The target is the PTS lactose/cellobiose transporter subunit IIA from Entomospira.

Target sequence: MSEELNLEEAIFTIIASAGEARGKVFEAMSLAEAGKIGEAKARYAEADTELHAAHKIQTGFIQQESGGNPVEISMLFLHAQDHLMTAISEKALTEKIINLHAKVADLDARLRALEGK

Starting antibody Fv, with heavy (HC) and light (LC) chains each numbered sequentially: VH: DVQLQESGPSLVKPSQTLSLTCSVTGDFIFYRTYSWIRKFPGNRLEYMGFVFDDGLSGYNPSLKSRISITRDTSKNQYYLDLNSVTTEDTATYYCANYSSSYWGQGTLVTVSA VL: DIVLTQSPATLSVTPGNSVSLSCRASQSDIFGPHWYQQKSHESPRLLIKYTDVLQSGIPSRFSGSGSGTDFTLSINSVETEDFGMYFCQQYPPKPSTFGGGTKLEIK

Backbone model:
């Protein structure tokens, strides 16, 4: 039942999944900027799904190397790792940005209530 | 939100090249991978291929000798060229992002003399 | 190449009843399939990714399950809006393939 990953296929999947994750976190940031915090969190969670796919492939290579079967590294493979690491970093920052916008939206609502009284 | 729209001819003669454009709006991040998918009469779907953010493409082996998928980031457009078409290439052609969460409306292309 | 076999080809159901649609892969894959709905004259709609991950905006009556080579899309309490074609798709692509589809129609 174990699957065997073709290196070219793994590289393509990492690049594509990382790109989708990056797209979704920037969409989430735009939603948060518009005060749509619930939608932002949902879009952010979709990015997790894409990163999980890429992480699963990376973990498979680490486990293969630990078992004594190292993976040959190419420039395209390194490029895929750059996309993945960048996506992970952007996602971590996006979570903080969404939380900040949630606080801003709450403060704005409380200020408006005071002004309308 | 990302929106996709296919455009191009609805009728192509056998042996000619089918050329389609996918116009993308609402995607301000140039890192996504985009795909072309077609639906034949009889409801069979075929994944044709994709193009990465850096322009590298991957193709269905059954089409590899006659397909080209490219992009123009400055226009936020993606292109399909399918050479040497036959009546078996009659289908509705869709563009979609790689994760297939955003789809164009589809464009019917008929290959007929 | 992975071949995806969907069964049944057509499934007739009375609204309110529950159904299961089958997708069998010729070989296993580490993620499992995506599932799509396509109604007449519409683009495909992504329902499920990676076997069981329900997409935003998709009703909770849809669910996916399976492992190895045998996968299922389940619809609890079918509604009239659910009739149409359902496709599974191999992921990751290699080359990516779709199943032949299951038509869900009113009984």
């Amino acid at each position: 039942m174990s699957e065997e990953l073709n290196l070219e296929e793994a590289i393509f999947t990492i690049i594509a999944s990382a790109g989708e994750a990056r797209g979704k976190v920037f969409e989430a940031m735009s939603l948060a900027e518009a005060g749509k915090i619930g939608e932002a969190k949902a879009r952010y969670a979709e990015a997790d799904t894409e990163l999980h796919a890429a992480h699963k492939i990376q973990t498979g290579f680490i486990q293969q190397e630990s078992g004594g079967n190292p993976v040959e590294i190419s420039m395209l493979f390194l490029h895929a790792q750059d996309h993945l690491m960048t996506a992970i970093s952007e996602k971590a920052l996006t979570e903080k940005i969404i939380n900040l916008h949630a606080k801003v939206a709450d403060l704005d609502a409380r200020l408006r209530a005071l002004e309308g009284k | 939100d990302v929106q996709l729209q296919e455009s191009g001819p609805s009728l192509v003669k056998p042996s000619q090249t089918l050329s389609l454009t996918c116009s993308v709006t609402g995607d301000f991040i140039f890192y996504r991978t985009y795909s072309w998918i077609r639906k034949f009469p009889g409801n069979r779907l075929e994944y044709m291929g994709f193009v990465f953010d850096d322009g590298l493409s991957g193709y269905n082996p059954s089409l590899k000798s006659r397909i080209s998928i490219t992009r123009d980031t400055s226009k936020n457009q993606y292109y399909l060229d399918l050479n040497s078409v036959t009546t078996e290439d009659t289908a509705t052609y869709y563009c979609a992002n790689y994760s297939s969460s955003y789809w164009g409306q589809g464009t019917l292309v008929t290959v007929s003399a | 190449d992975i071949v995806l076999t969907q069964s049944p080809a057509t499934l007739s159901v009375t609204p309110g009843n529950s159904v299961s649609l089958s997708c069998r892969a010729s070989q296993s894959d580490i993620f499992g399939p995506h599932w799509y709905q396509q109604k007449s004259h519409e683009s495909p709609r992504l329902l499920i990714k990676y076997t069981d991950v329900l997409q935003s905006g998709i009703p909770s009556r849809f669910s996916g399950s399976g492992s190895g080579t045998d996968f299922t899309l389940s619809i609890n309490s079918v509604e009239t809006e659910d009739f149409g074609m359902y496709f599974c798709q191999q992921y990751p692509p290699k080359p990516s393939t779709f199943g032949g589809g299951t038509k869900l129609e009113i009984k």

All structures and binding changes here are computed predictions, not laboratory measurements.

With HC S99K + LC I30R, predicted binding weakens sharply. In the starting design, HC S99 in CDR-H3 hydrogen-bonds to target E20, and LC I30 in CDR-L1 lies against target K56. The variant cannot be placed reliably, so its contacts are unknown. Crowding near target E20 or repulsion from target K56 could be responsible.

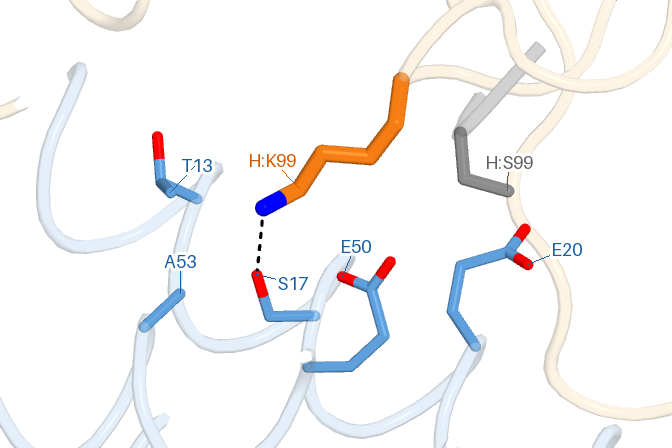
HC S99K near target S17, E20 and E50, with the old side chain gray, the new one orange and target residues blue. Only one of the repeated predictions is pictured each time, with dashes for its possible hydrogen bonds; some don't hold up in repeat predictions, and the text doesn't count them.

If you make HC Y31D + LC S28N, predicted binding drops steeply. HC Y31 in CDR-H1 originally rests on target R22, and LC S28 hydrogen-bonds to target E3. Again the binding geometry is uncertain. Aspartate might seem a natural partner for arginine, but it may not replace the broad surface of a ring.

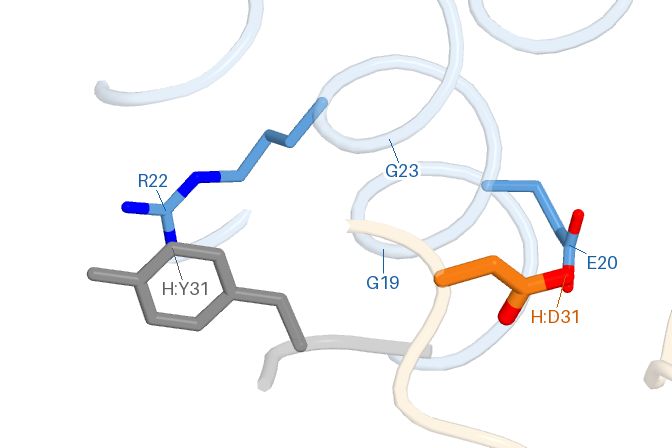
HC Y31D, overlaid on the earlier design's pose, near target G19, E20, R22 and G23.

For HC D53I + HC S101D, the predicted effect on binding is favorable. HC D53 only grazes target I15 and H83, and the isoleucine makes no lasting contact. In CDR-H3, HC D101 turns a marginal contact with target K24 into a salt bridge, despite lying near the acidic target E20 and E46. HC Y31 also gains target F26. The salt bridge plausibly helps, though neither change is tested alone. This variant becomes the running best.

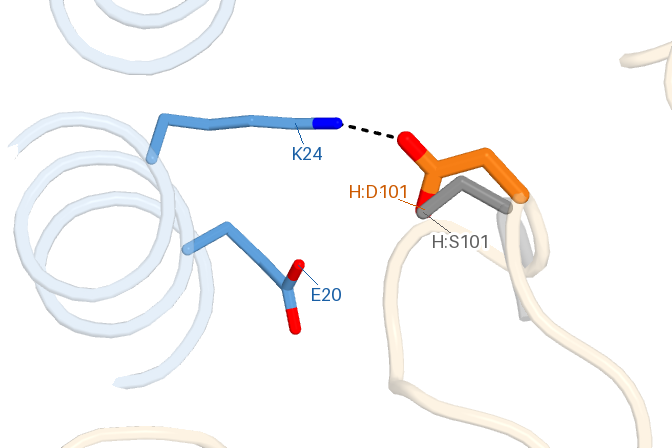
HC S101D with target E20 and K24.

With HC L56Y + LC K94I, predicted binding holds about steady. In CDR-H2, HC Y56 covers target F12 and L76, where leucine just brushed the latter. In CDR-L3, LC I94 gives up the lysine's salt bridge to target E8 and its contact with target F12. Gain and loss may cancel, and neither change is kept.

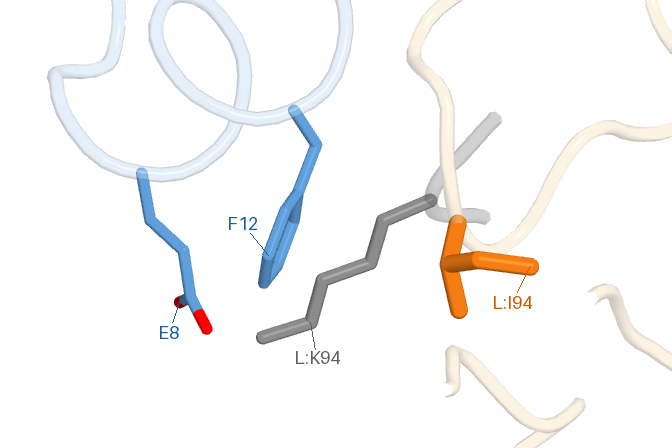
LC K94I with target E8 and F12.

If you make HC Y98F + LC I30L, predicted binding stays roughly put. HC F98 retains the contact with target A16 and the backbone hydrogen bond to target E20, suggesting that the hydroxyl is dispensable. LC L30 keeps its backbone bond to target K56 and adds target I57, while LC Y50 loses its hydrogen bond to target E50. The running best is unchanged.

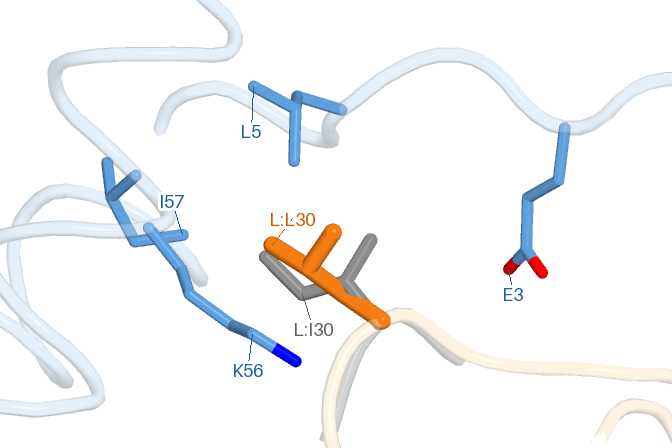
LC I30L with target E3, L5, K56 and I57.

For HC R32L + HC L56I, the prediction is unfavorable. HC R32 in CDR-H1 lies over target G23 and forms salt bridges with target E20 and E27, whereas leucine merely touches target E20. HC I56 packs against target F12 and L76, but this apparently cannot offset the lost charge pairing. The variant is discarded.

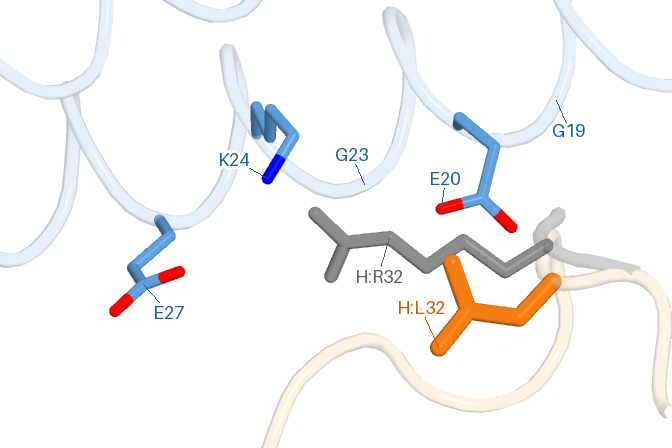
HC R32L with target G19, E20, G23, K24 and E27.

With HC F28G + HC D54E, predicted binding improves. HC F28 has no stable target contact, and the glycine only skims target G23 and F26, but neighboring HC D27 gains a hydrogen bond to target S30. HC E54 hydrogen-bonds to target H79 and H83, just as the aspartate does. Removing the ring may let CDR-H1 settle, or the longer acid may reach the histidines more comfortably. Both changes enter the running best.

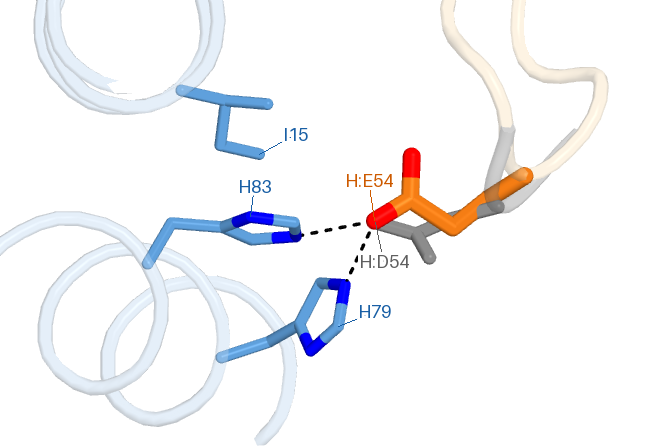
HC D54E with target I15, H79 and H83.

If you make HC Y98D + LC K49H, predicted binding goes down. HC D98 keeps the backbone bond to target E20 but loses target A16 and puts an acid beside a glutamate. In the framework, LC H49 touches target T49 in place of the lysine's salt bridge to target E50. Either loss could matter, and neither change is retained.

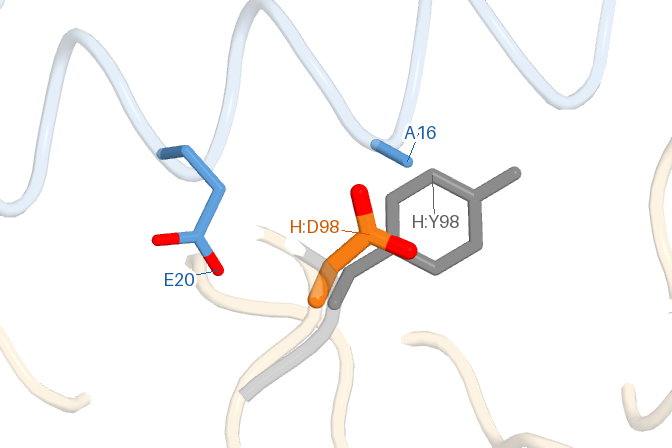
HC Y98D with target A16 and E20.

The computed verdict on HC Y102D + LC P92F is unfavorable. HC Y102, at the end of CDR-H3, hydrogen-bonds to target E27 and R43; aspartate loses both bonds and brings a like charge close to target E27. LC F92 spreads over target L5, E9, T13 and I57, well beyond the proline's light touch, yet this seemingly does not compensate. The running best stands.

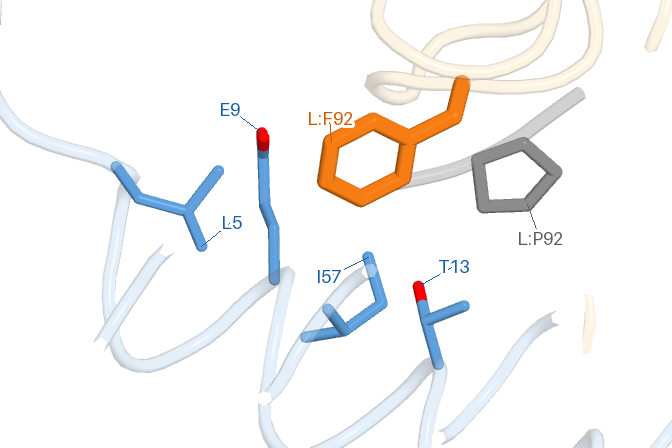
LC P92F with target L5, E9, T13 and I57.

With HC D27G + HC S99T, predicted binding weakens. Glycine removes the HC D27 hydrogen bond to target S30. HC T99 loses the serine's hydrogen bond to target E20, and the backbone bond from HC Y98 to that glutamate also disappears. Threonine still has a hydroxyl, so its extra methyl may fit poorly here. The pair is dropped.

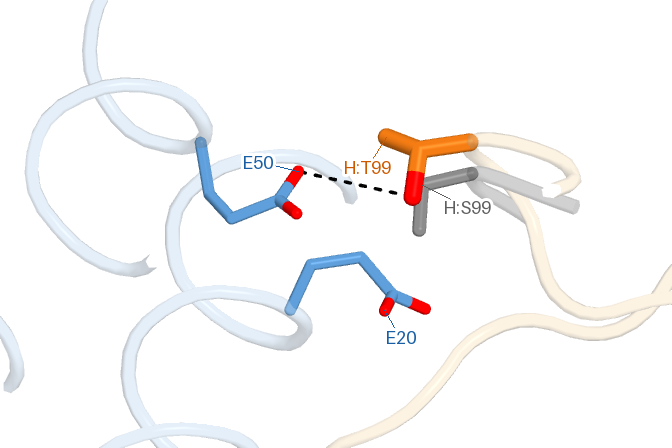
HC S99T with target E20 and E50.

If you make HC F52A + LC P93T, predicted binding falls. HC F52 in CDR-H2 covers a hydrophobic patch of target F12, I15 and A16, which alanine scarcely reaches. LC P93 sits against target L5 and E9, while threonine keeps only a faint contact with the latter. Both changes strip away nonpolar packing, the likely cost, and are not carried forward.

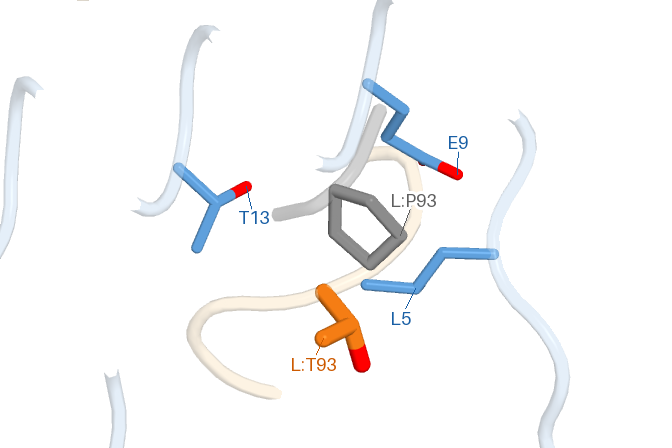
LC P93T with target L5, E9 and T13.

For HC R32K + LC P92Q, the predicted effect is unfavorable. HC K32 preserves the salt bridge to target E27 but not the one to target E20. LC Q92 makes only glancing contacts with target E9 and T13. Together with the leucine result, this suggests that the broad guanidinium group of HC R32 is needed to span both glutamates. The running best is retained.

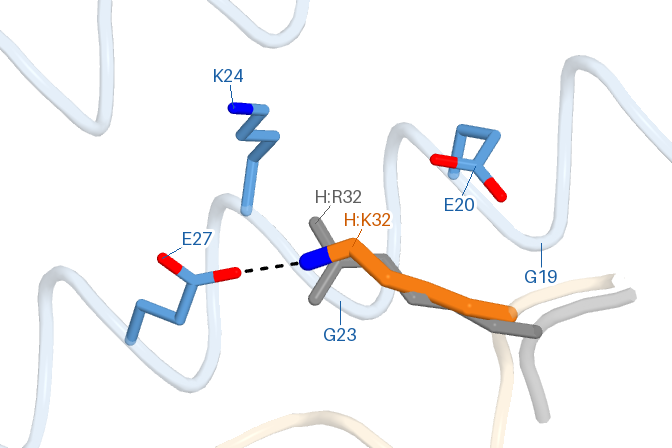
HC R32K with target G19, E20, G23, K24 and E27.

With LC Y91K + LC K94L, predicted binding improves. LC Y91 only brushes target S17, and the lysine has no persistent contact. LC L94 trades the lysine's packing against target E9 for slight contact with target F12 and A16. These direct contacts do not explain the gain. It may be indirect, since HC S99 adds a backbone hydrogen bond to target E20 and LC Y50 packs against target E50. The variant becomes the running best.

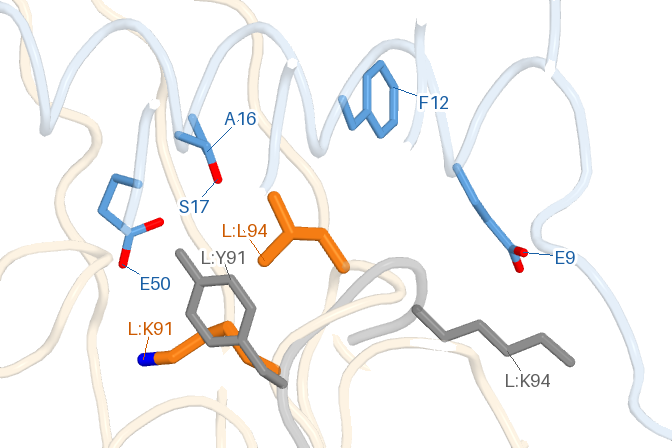
LC K94L and LC Y91K with target E9, F12, A16, S17 and E50.

If you make HC Y98R + LC Y50W, predicted binding goes down markedly. HC R98 still touches target A16 but loses target E20 despite its opposite charge, and HC S99 loses its hydrogen bonds to that residue too. In CDR-L2, LC W50 keeps target A53 but gives up target T49 and the tyrosine's hydrogen bond to target E50. The larger or longer side chains probably disturb a close fit, and both are set aside.

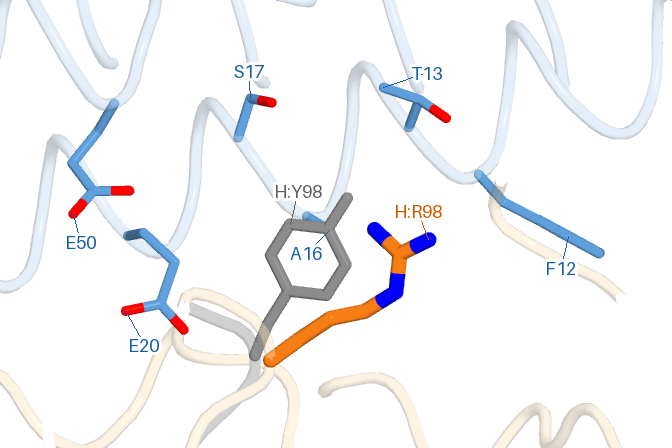
HC Y98R with target F12, T13, A16, S17, E20 and E50.

The prediction for HC Y31L + HC Y102T is unfavorable. HC L31 retains target R22 but no longer reaches target F26. HC T102 loses the tyrosine's packing and hydrogen bond with target E27. Both sites appear to benefit from the reach of an aromatic ring, although their shares cannot be separated. Neither change is adopted.

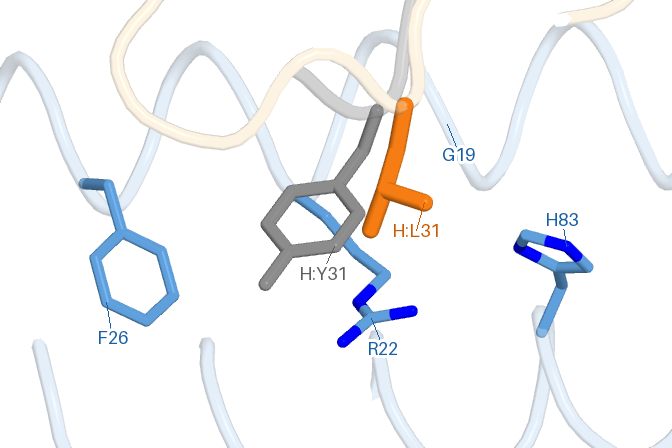
HC Y31L with target G19, R22, F26 and H83.

With HC F52Y + HC E54D, predicted binding weakens. HC Y52 gains hydrogen bonds to target R22 and H83 but leaves target F12. HC D54 bonds to target H79 without the glutamate's link to target H83. Because aspartate reaches both histidines in an earlier design, the new hydroxyl may be competing with it while drawing the ring off the hydrophobic patch. The variant is not kept.

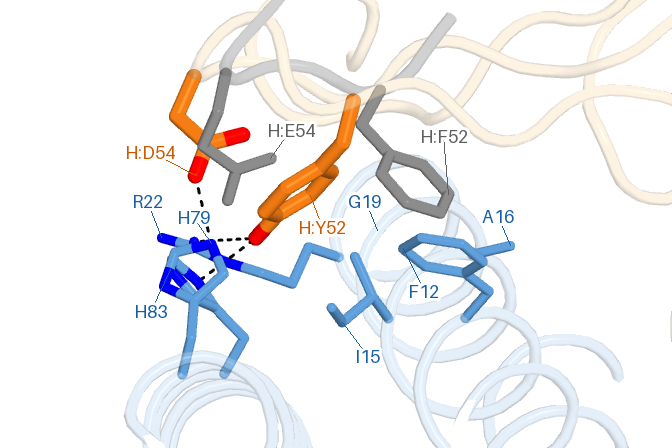
HC F52Y and HC E54D with target F12, I15, A16, R22, H79 and H83.

The overall best carries HC F28G + HC D53I + HC D54E + HC S101D + LC Y91K + LC K94L. It has a confidently modeled interface and is predicted to bind far better than the starting design.

Final sequence: VH: DVQLQESGPSLVKPSQTLSLTCSVTGDGIFYRTYSWIRKFPGNRLEYMGFVFIEGLSGYNPSLKSRISITRDTSKNQYYLDLNSVTTEDTATYYCANYSSDYWGQGTLVTVSA VL: DIVLTQSPATLSVTPGNSVSLSCRASQSDIFGPHWYQQKSHESPRLLIKYTDVLQSGIPSRFSGSGSGTDFTLSINSVETEDFGMYFCQQKPPLPSTFGGGTKLEIK

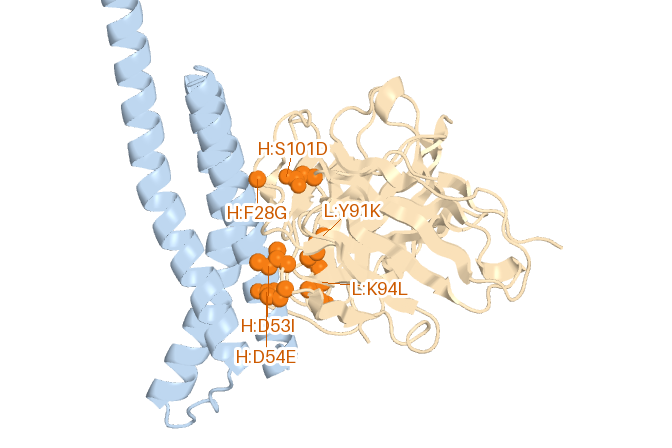
The final complex, with the target pale blue, the binder pale orange and side chains that differ from the start as orange spheres.

Although every change was tested in a pair, the predictions favor a consistent treatment of the target's acidic residues: arginine at HC 32 spanning target E20 and E27, a small serine at HC 99 bonding to target E20, and tyrosine at HC 102 against target E27. Target E50 suits lysine at LC 49 and tyrosine at LC 50. Acids fit at HC 101, opposite target K24, and at HC 54, opposite target H79 and H83, while HC D27 engages target S30.

For packing, the predictions favor phenylalanine at HC 52 on target F12 and I15, an aromatic ring at HC 98 over target A16, tyrosine at HC 31 on target R22 and F26, and a hydrophobic side chain at LC 30 beside target K56. They argue against shrinking these rings, enlarging HC S99, placing acids at HC 98 or HC 102, and assuming that an opposite charge or an extra hydrogen bond will repay lost fit.